The surface of UPF0122 protein FYJ64_05085, from Eubacteriales, that this 91-residue minibinder covers is largely helical, with hydrophobic side chains bordered by charged ones. The sequence shown may be a single domain of the protein. All structures and outcomes here come from computation, with no affinity measured.

Target: MNEIAKESLLFDFYGSLLTDKKRRVMELYHEEDLSLAEIAENFGISRAAVHDSLKSAERQLAEYERKLGMVAHMTALRSTCGQALGVVAELAEDCGENPLMQKKLAELRKLLGELERA

Starting binder: EEEEEEEEIEEEVEEEINSREFSSRGRRLLRRVARKARRRADRSDARRVIAFGMRIVRKIQANSGDDDFDLSDDQFMKLVESKLRFLRRQR

The two are predicted to dock like this:
């Protein structure tokens, strides 16, 4: 998983645990694409204070993930389910028009899809 | 037939919440999670949210002696709300 996608998941899961100000600074910078100067003007603080607030928020999100591992758990589950779905797809191709096998493979796909959503 | 299976699954969830694994605080939090999830999501997603809550409670209990690992009840419920929003986005 790339860093941008990981940072987005961290904010999705843990962002509500930040103070309102830190959460708002993160939203303005990452989602609304405001510059540090624009955010600083918005809050009536220096650019350096905005930068410090962003870094503090990022450290807090990373610390929650270190302790709780919710993103890591979801990522590992999705990866394993994806590999299993790949094997199912290969088997479905290899078994041709075997109706019983195709039915069982469809059942497996459904179960893996449900598990992946966990 | 399908309703009976769903009722058995719901009973298993309640038994797990009431198990010796969870402290008094853990059980209170999980009952709160179960109530919120059942109001806000279908049965399948509610089970996912409850399981998520159990994973967090287990981590809280495993780290109860660590002063740096302190998750308040309100913070726990905010994580639960985040999981509910995440599941809705995937619909």
């Amino acid at each position: 998983m790339n860093e941008i996608a990981k940072e987005s998941l961290l904010f999705d899961f843990y962002g509500s645990l930040l103070t309102d100000k830190k959460r708002r600074v993160m939203e303005l910078y990452h989602e609304e694409d405001l510059s540090l100067a624009e955010i600083a003007e918005n809050f009536g603080i220096s650019r350096a204070a905005v930068h410090d607030s962003l870094k503090s928020a990022e450290r807090q999100l990373a610390e929650y993930e270190r302790k709780l591992g919710m993103v890591a758990h979801m990522t590992a589950l999705r990866s394993t389910c994806g590999q299993a779905l790949g094997v199912v797809a290969e088997l479905a191709e290899d078994c041709g028009e075997n109706p019983l096998m195709q039915k069982k493979l469809a059942e497996l796909r459904k179960l893996l899809g449900e598990l992946e959503r966990a | 037939e399908e309703e009976e299976e769903e009722e058995e699954i719901e009973e298993e969830v309640e038994e797990e919440i009431n198990s010796r694994e969870f402290s008094s605080r853990g059980r209170r939090l999980l009952r709160r999670v179960a109530r919120k999830a059942r109001r806000r999501a279908d049965r399948s997603d509610a089970r996912r949210v409850i399981a998520f809550g159990m994973r967090i409670v287990r981590k809280i209990q495993a780290n109860s002696g660590d002063d740096d690992f302190d998750l308040s009840d309100d913070q726990f419920m905010k994580l639960v709300e985040s999981k509910l929003r995440f599941l809705r986005r995937q619909r």

Binder helix 4 runs along target L9, F13, L17 and M74, while helix 3 and the following loop cover target K67, L68, M70 and H73. Binder D45 and R89 form salt bridges with target R117 and D12, respectively. Edits always refer to the binder, and each variant is built on the current lead, initially the starting design.

Given K59M/F69M/K78Y, predicted binding drops sharply. In helix 3, M59 keeps target L68 and adds M70, and loop residue M69 retains the phenylalanine's partners. In helix 4, Y78 stays on target S16 but loses L17. These modest shifts do not explain so large a drop.

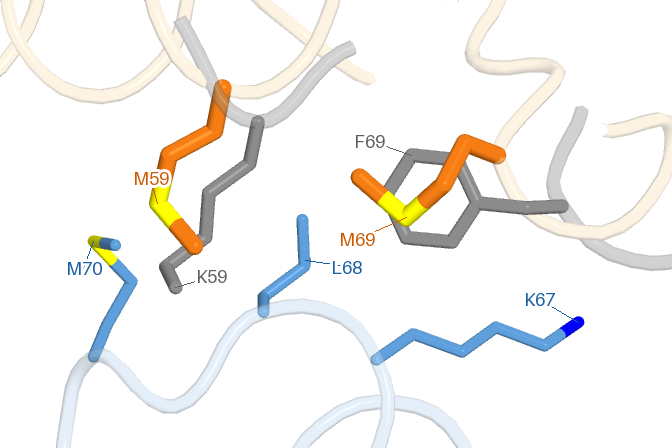
F69M and K59M beside target K67, L68 and M70, with old side chains gray, new ones orange and target residues blue. These views use one predicted model apiece and draw its polar contacts as dashes; the text follows the consensus of the predictions, so the two can differ.

F69E/R89Y/Q90W greatly impairs modelled binding. E69 only grazes target K67, giving up the ring's packing on K67 and L68, and Y89 cannot keep the salt bridge to target D12. W90 gains target M74 and R78, apparently too little compensation.

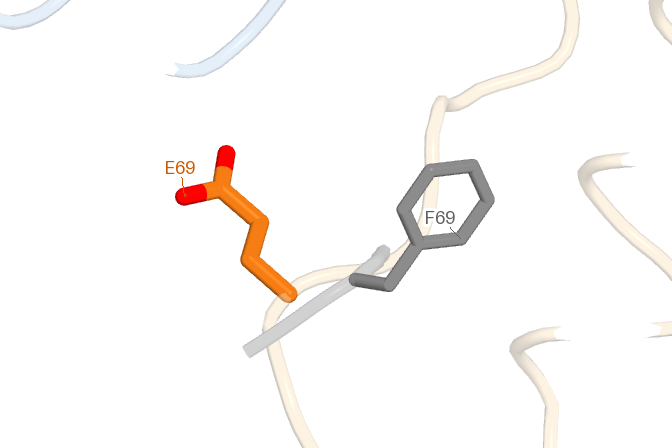
F69E, with the old binder laid onto the new pose and no target residue close enough to draw.

For L71R/K78H/F86R, the predicted interface is far poorer than the current lead's. No reliable pose emerges, so new contacts cannot be read. Binder F86 had rested on target L9, F13, M74 and R78, a mostly nonpolar site that plausibly disfavors arginine, though the other edits may contribute.

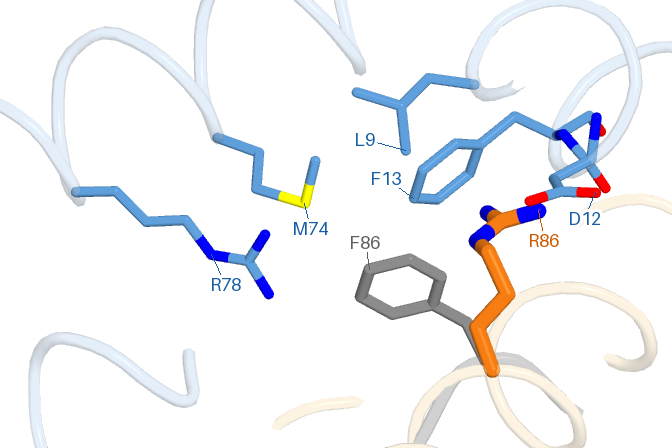
F86R laid onto the earlier pose, near target L9, F13, M74 and R78.

Against the current lead, R55I/F69Y/R91H lowers predicted affinity substantially. In helix 3, position 55 trades target H73 for M70. Y69 hydrogen-bonds to the backbone of target K67 but leaves L68. Terminal H91 removes a like-charge approach to target R117, yet any relief seems outweighed.

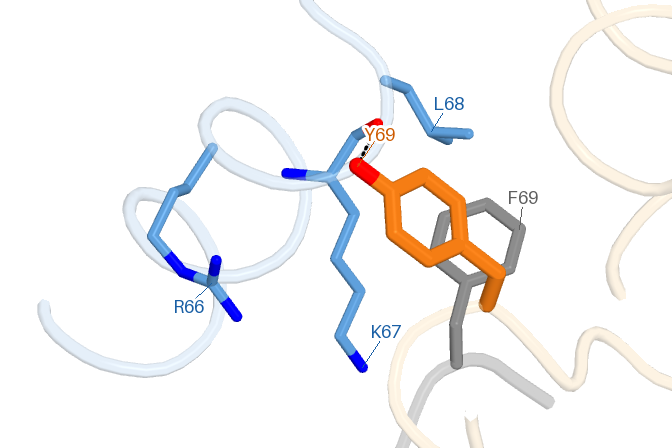
F69Y beside target R66, K67 and L68.

As a result of K83L/F86W/R91Q, computed affinity decreases. L83 gains target F13 but cannot reproduce the lysine's hydrogen bond to the backbone of target A118. W86 holds target F13 and M74 without L9 or R78, and Q91 makes no lasting contact. Binder D45 and R48 also lose polar links to target R117 and E114, respectively.

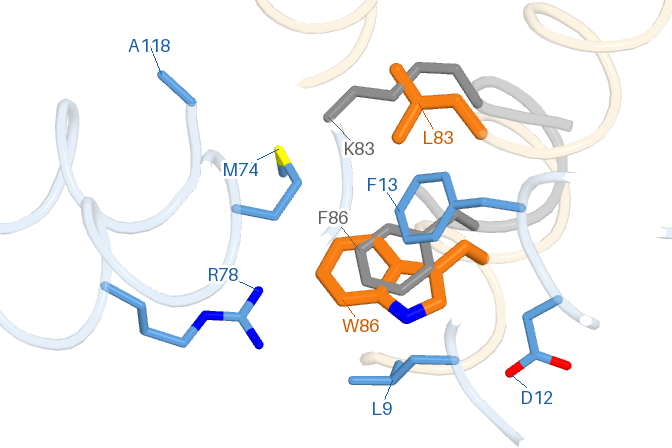
F86W and K83L among target L9, F13, M74 and A118.

K59E/F69Y/L79Y is expected to weaken binding severely. The complex cannot be placed with confidence. Binder L79 had packed against target Y14 and L17, where tyrosine may be too bulky, and E59 puts an acid where lysine lay against nonpolar target L68.

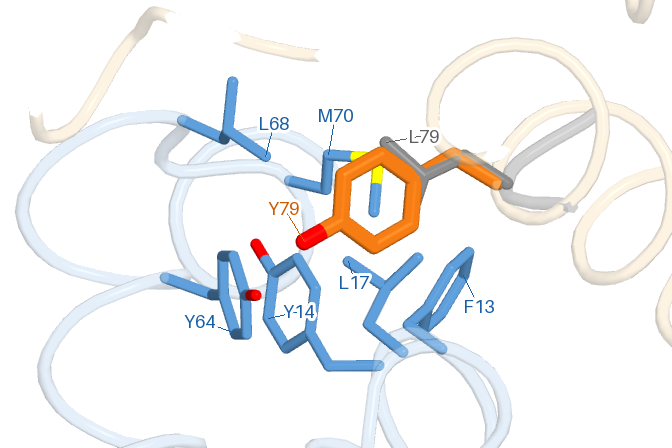
L79Y laid onto the earlier pose, near target Y14, L17 and M70.

With K78L/S82G/L87V, modelled binding falls steeply. L78 preserves the packing on target S16 and L17. G82, however, loses both packing and a backbone hydrogen bond at target F13, and glycine may loosen the helix. The shorter V87 lets go of target R117, as does the salt bridge from binder D45.

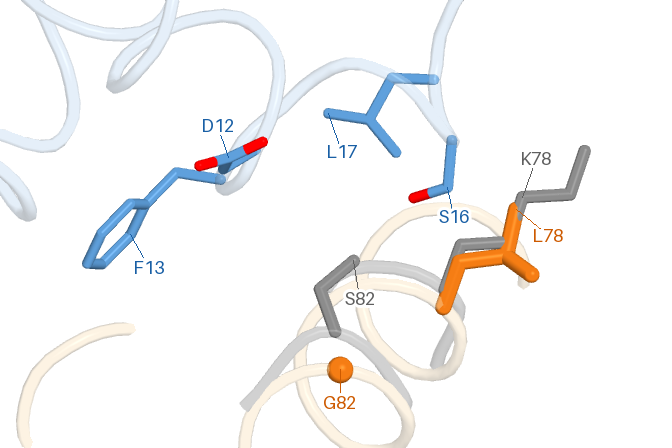
K78L and S82G beside target D12, F13, S16 and L17.

I56V/L71N/F86L markedly impairs predicted binding. V56 still meets target M70, while N71 gives up only marginal loop contacts. L86 keeps target F13 but loses L9, M74 and R78, suggesting that leucine underfills the site, despite new polar links to target K67 elsewhere.

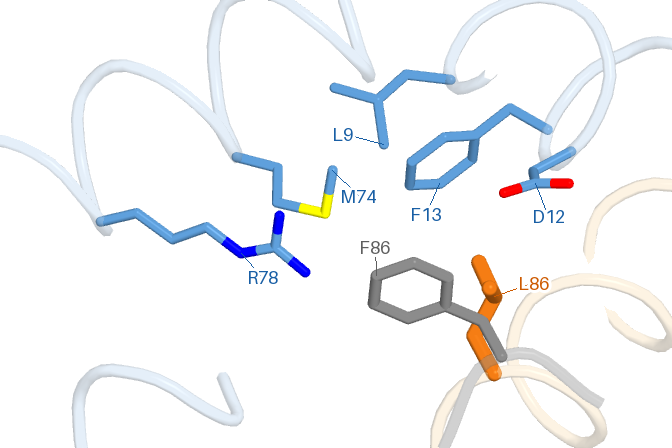
F86L among target L9, F13, M74 and R78.

The F69M/L79N/R85E interface is predicted to be much worse than the current lead's. The model finds no dependable pose. Binder R85 had no stable target contact to lose, whereas N79 brings a polar amide to the hydrophobic spot by target Y14 and L17, a plausible penalty.

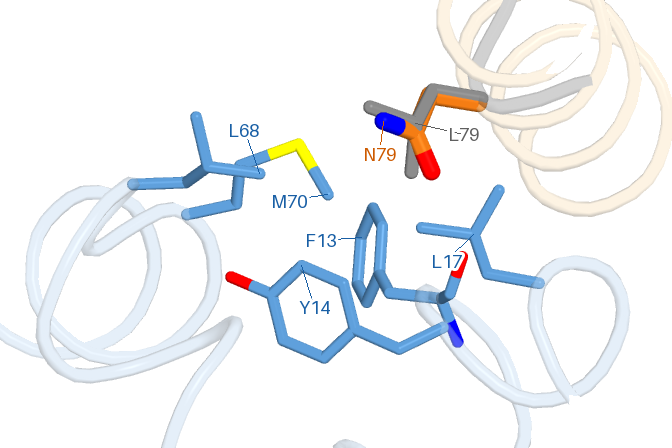
L79N laid onto the earlier pose, near target F13, Y14 and L17.

Taking the current lead as baseline, Q75R/R89L/Q90H greatly lowers computed affinity. In helix 4, R75 retains the glutamine's packing on target L17 and hydrogen bond to Y64, and H90 adds a backbone hydrogen bond to target R117. The clearest loss is the salt bridge to target D12, which L89 cannot form.

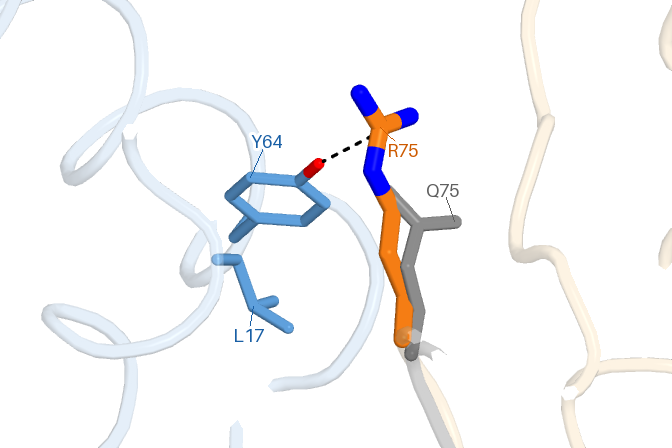
Q75R beside target L17 and Y64.

Following K36V/K59I/Q90N, predicted affinity increases, and this variant becomes the current lead. Position 36, in helix 2, has no stable target contact before or after, and N90 merely brushes target R117. I59 packs on target L68 as lysine did. An uncharged, branched side chain may suit that leucine better, but the contacts reveal no clear gain.

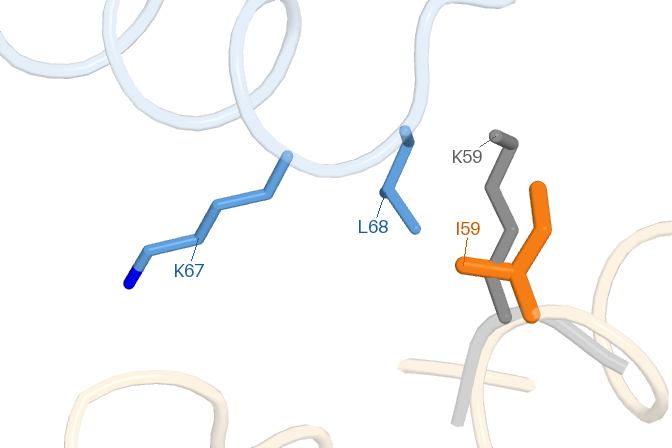
K59I beside target K67 and L68.

F69Q/K78Q/F86V is expected to weaken binding. Q69 loses target L68 and hardly reaches K67, Q78 loses target L17, and V86 retains only target F13. Each edit sheds hydrophobic contact, so any of them could be responsible.

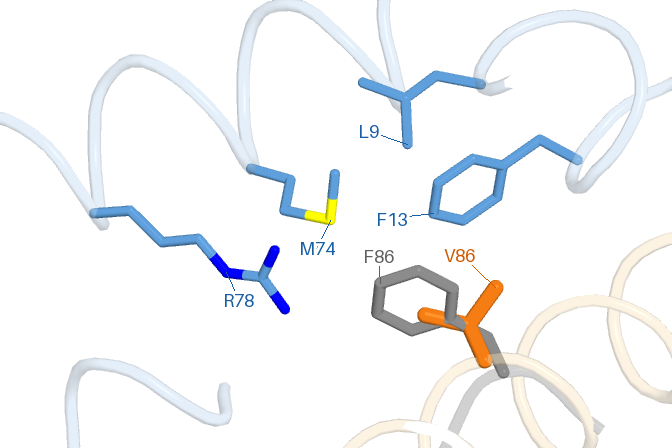
F86V among target L9, F13, M74 and R78.

Given R48M/F52L/L79V, predicted binding rises, and all three edits join the current lead. In helix 3, M48 packs on target A118, giving up a hydrogen bond to the backbone of target E114 but removing a positive charge beside target R117. L52 stays on target M70, and V79 keeps target L17 and M70 while losing Y14. Binder L71 and K83 gain target L68 and M70, respectively, although binder F69 leaves L68. Less repulsion and a closer fit are both possible explanations.

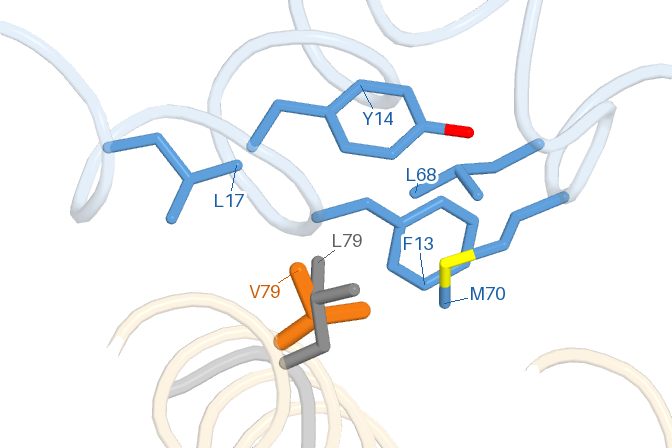
L79V among target F13, Y14, L17, L68 and M70.

L52F/V79I/S82A impairs modelled binding. The restored F52 adds target F13, but I79 and binder K83 both lose target M70, and binder R55 loses its hydrogen bond to the backbone of target L68. A82 still packs on target F13 but lacks the hydroxyl that bonded to S16.

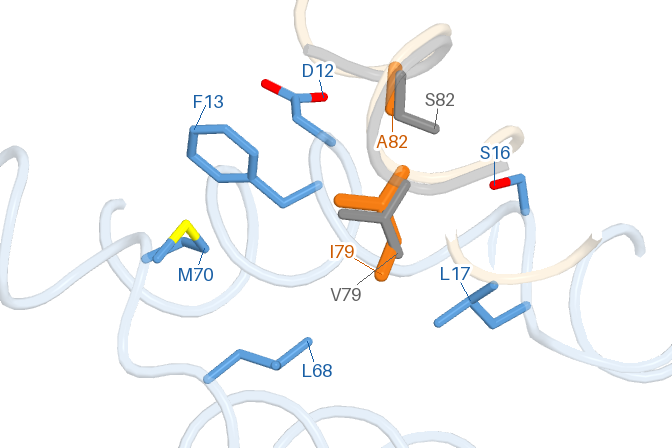
V79I and S82A near target F13, S16, L17 and M70.

For I50V/Q75E/F86W, the predicted interface is about equal to that of the current lead, which is retained. Position 50 has no stable target contact either way. E75 keeps target L17 and adds a hydrogen bond to Y64. W86 preserves the phenylalanine's contacts and reaches target R117, so a larger aromatic appears acceptable in this background.

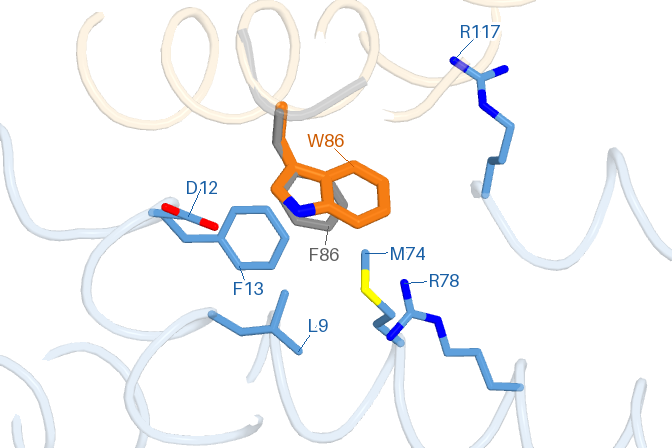
F86W among target L9, F13, M74 and R117.

Relative to the current lead, L87K/R89K/R91Y lowers predicted affinity sharply. K89 keeps the salt bridge to target D12 and adds one to E31, while Y91 makes no lasting contact. K87 loses the leucine's packing and backbone hydrogen bond at target R117, possibly through charge repulsion, and the salt bridge from binder D45 disappears too.

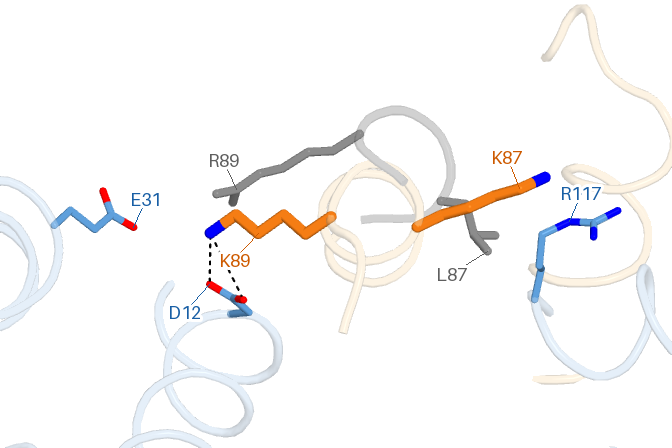
R89K and L87K near target D12, E31 and R117, with the old binder laid onto the new pose.

After S24P/V79I/S82A, computed affinity roughly holds, and the current lead stays. Position 24, in helix 2, remains without stable target contact. I79 keeps target L17 and M70, and A82 keeps target F13 without the hydrogen bond to S16. The pair thus seems tolerated, which points to L52F in the earlier decline, provided S24P is neutral.

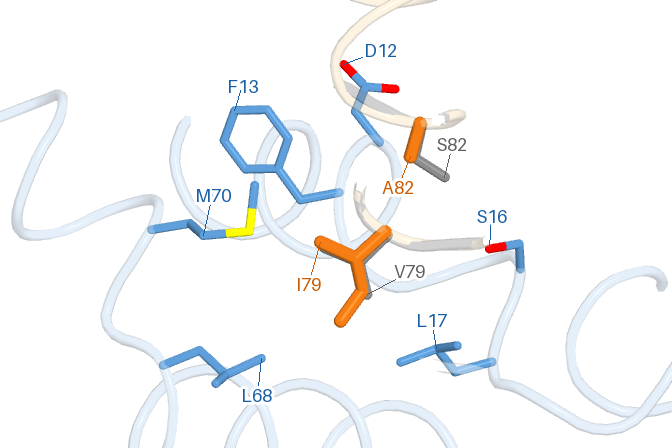
V79I and S82A beside target F13, S16, L17 and M70.

I59A/F69Y/K83E is expected to weaken binding drastically. No trustworthy pose is found. Alanine probably offers target L68 too little surface, and E83 reverses the charge of a lysine that packed on target M70 and hydrogen-bonded to the backbone of target A118.

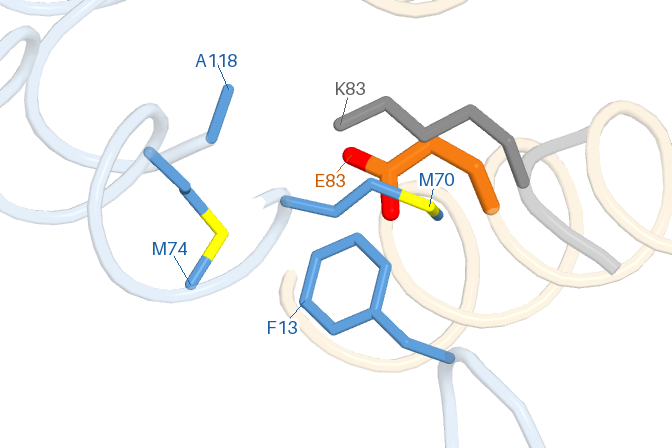
K83E laid near target F13, M70, M74 and A118.

The best design overall carries K36V/R48M/F52L/K59I/L79V/Q90N, and it is predicted to bind better than the start, with a confidently modelled interface.

Final binder: EEEEEEEEIEEEVEEEINSREFSSRGRRLLRRVARVARRRADRSDARMVIALGMRIVRIIQANSGDDDFDLSDDQFMKVVESKLRFLRRNR

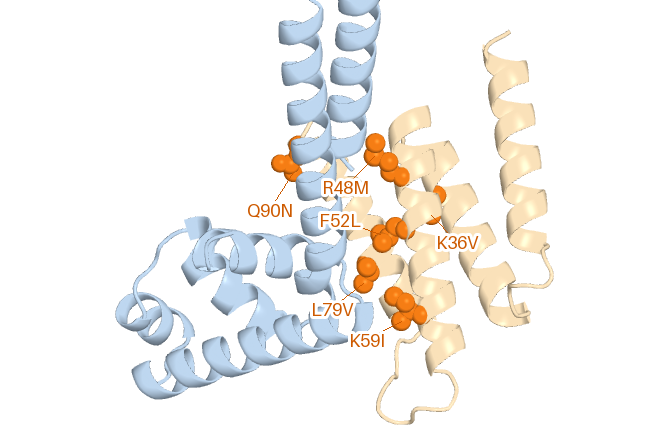
The final complex, with the target pale blue, the binder pale orange and changed side chains as orange spheres.

Because edits came in groups, the preferences of this target are inferences. The predictions favor a hydrophobic core on binder helix 4: an aromatic at 86 over target L9, F13 and M74, valine or isoleucine at 79 against target L17 and M70, serine or alanine at 82, and leucine at 87 on target R117. On helix 3 they favor methionine at 48 by target A118, leucine at 52 on target M70 and isoleucine at 59 on target L68.

Around this core, the predictions favor keeping binder F69 on target K67, binder K78 on target S16 and L17, binder K83 by target A118, and the salt bridges from binder D45 and R89 to target R117 and D12. They argue against replacing binder F69, and against small or charged residues at 86, tyrosine or asparagine at 79, glycine at 82 and lysine or valine at 87.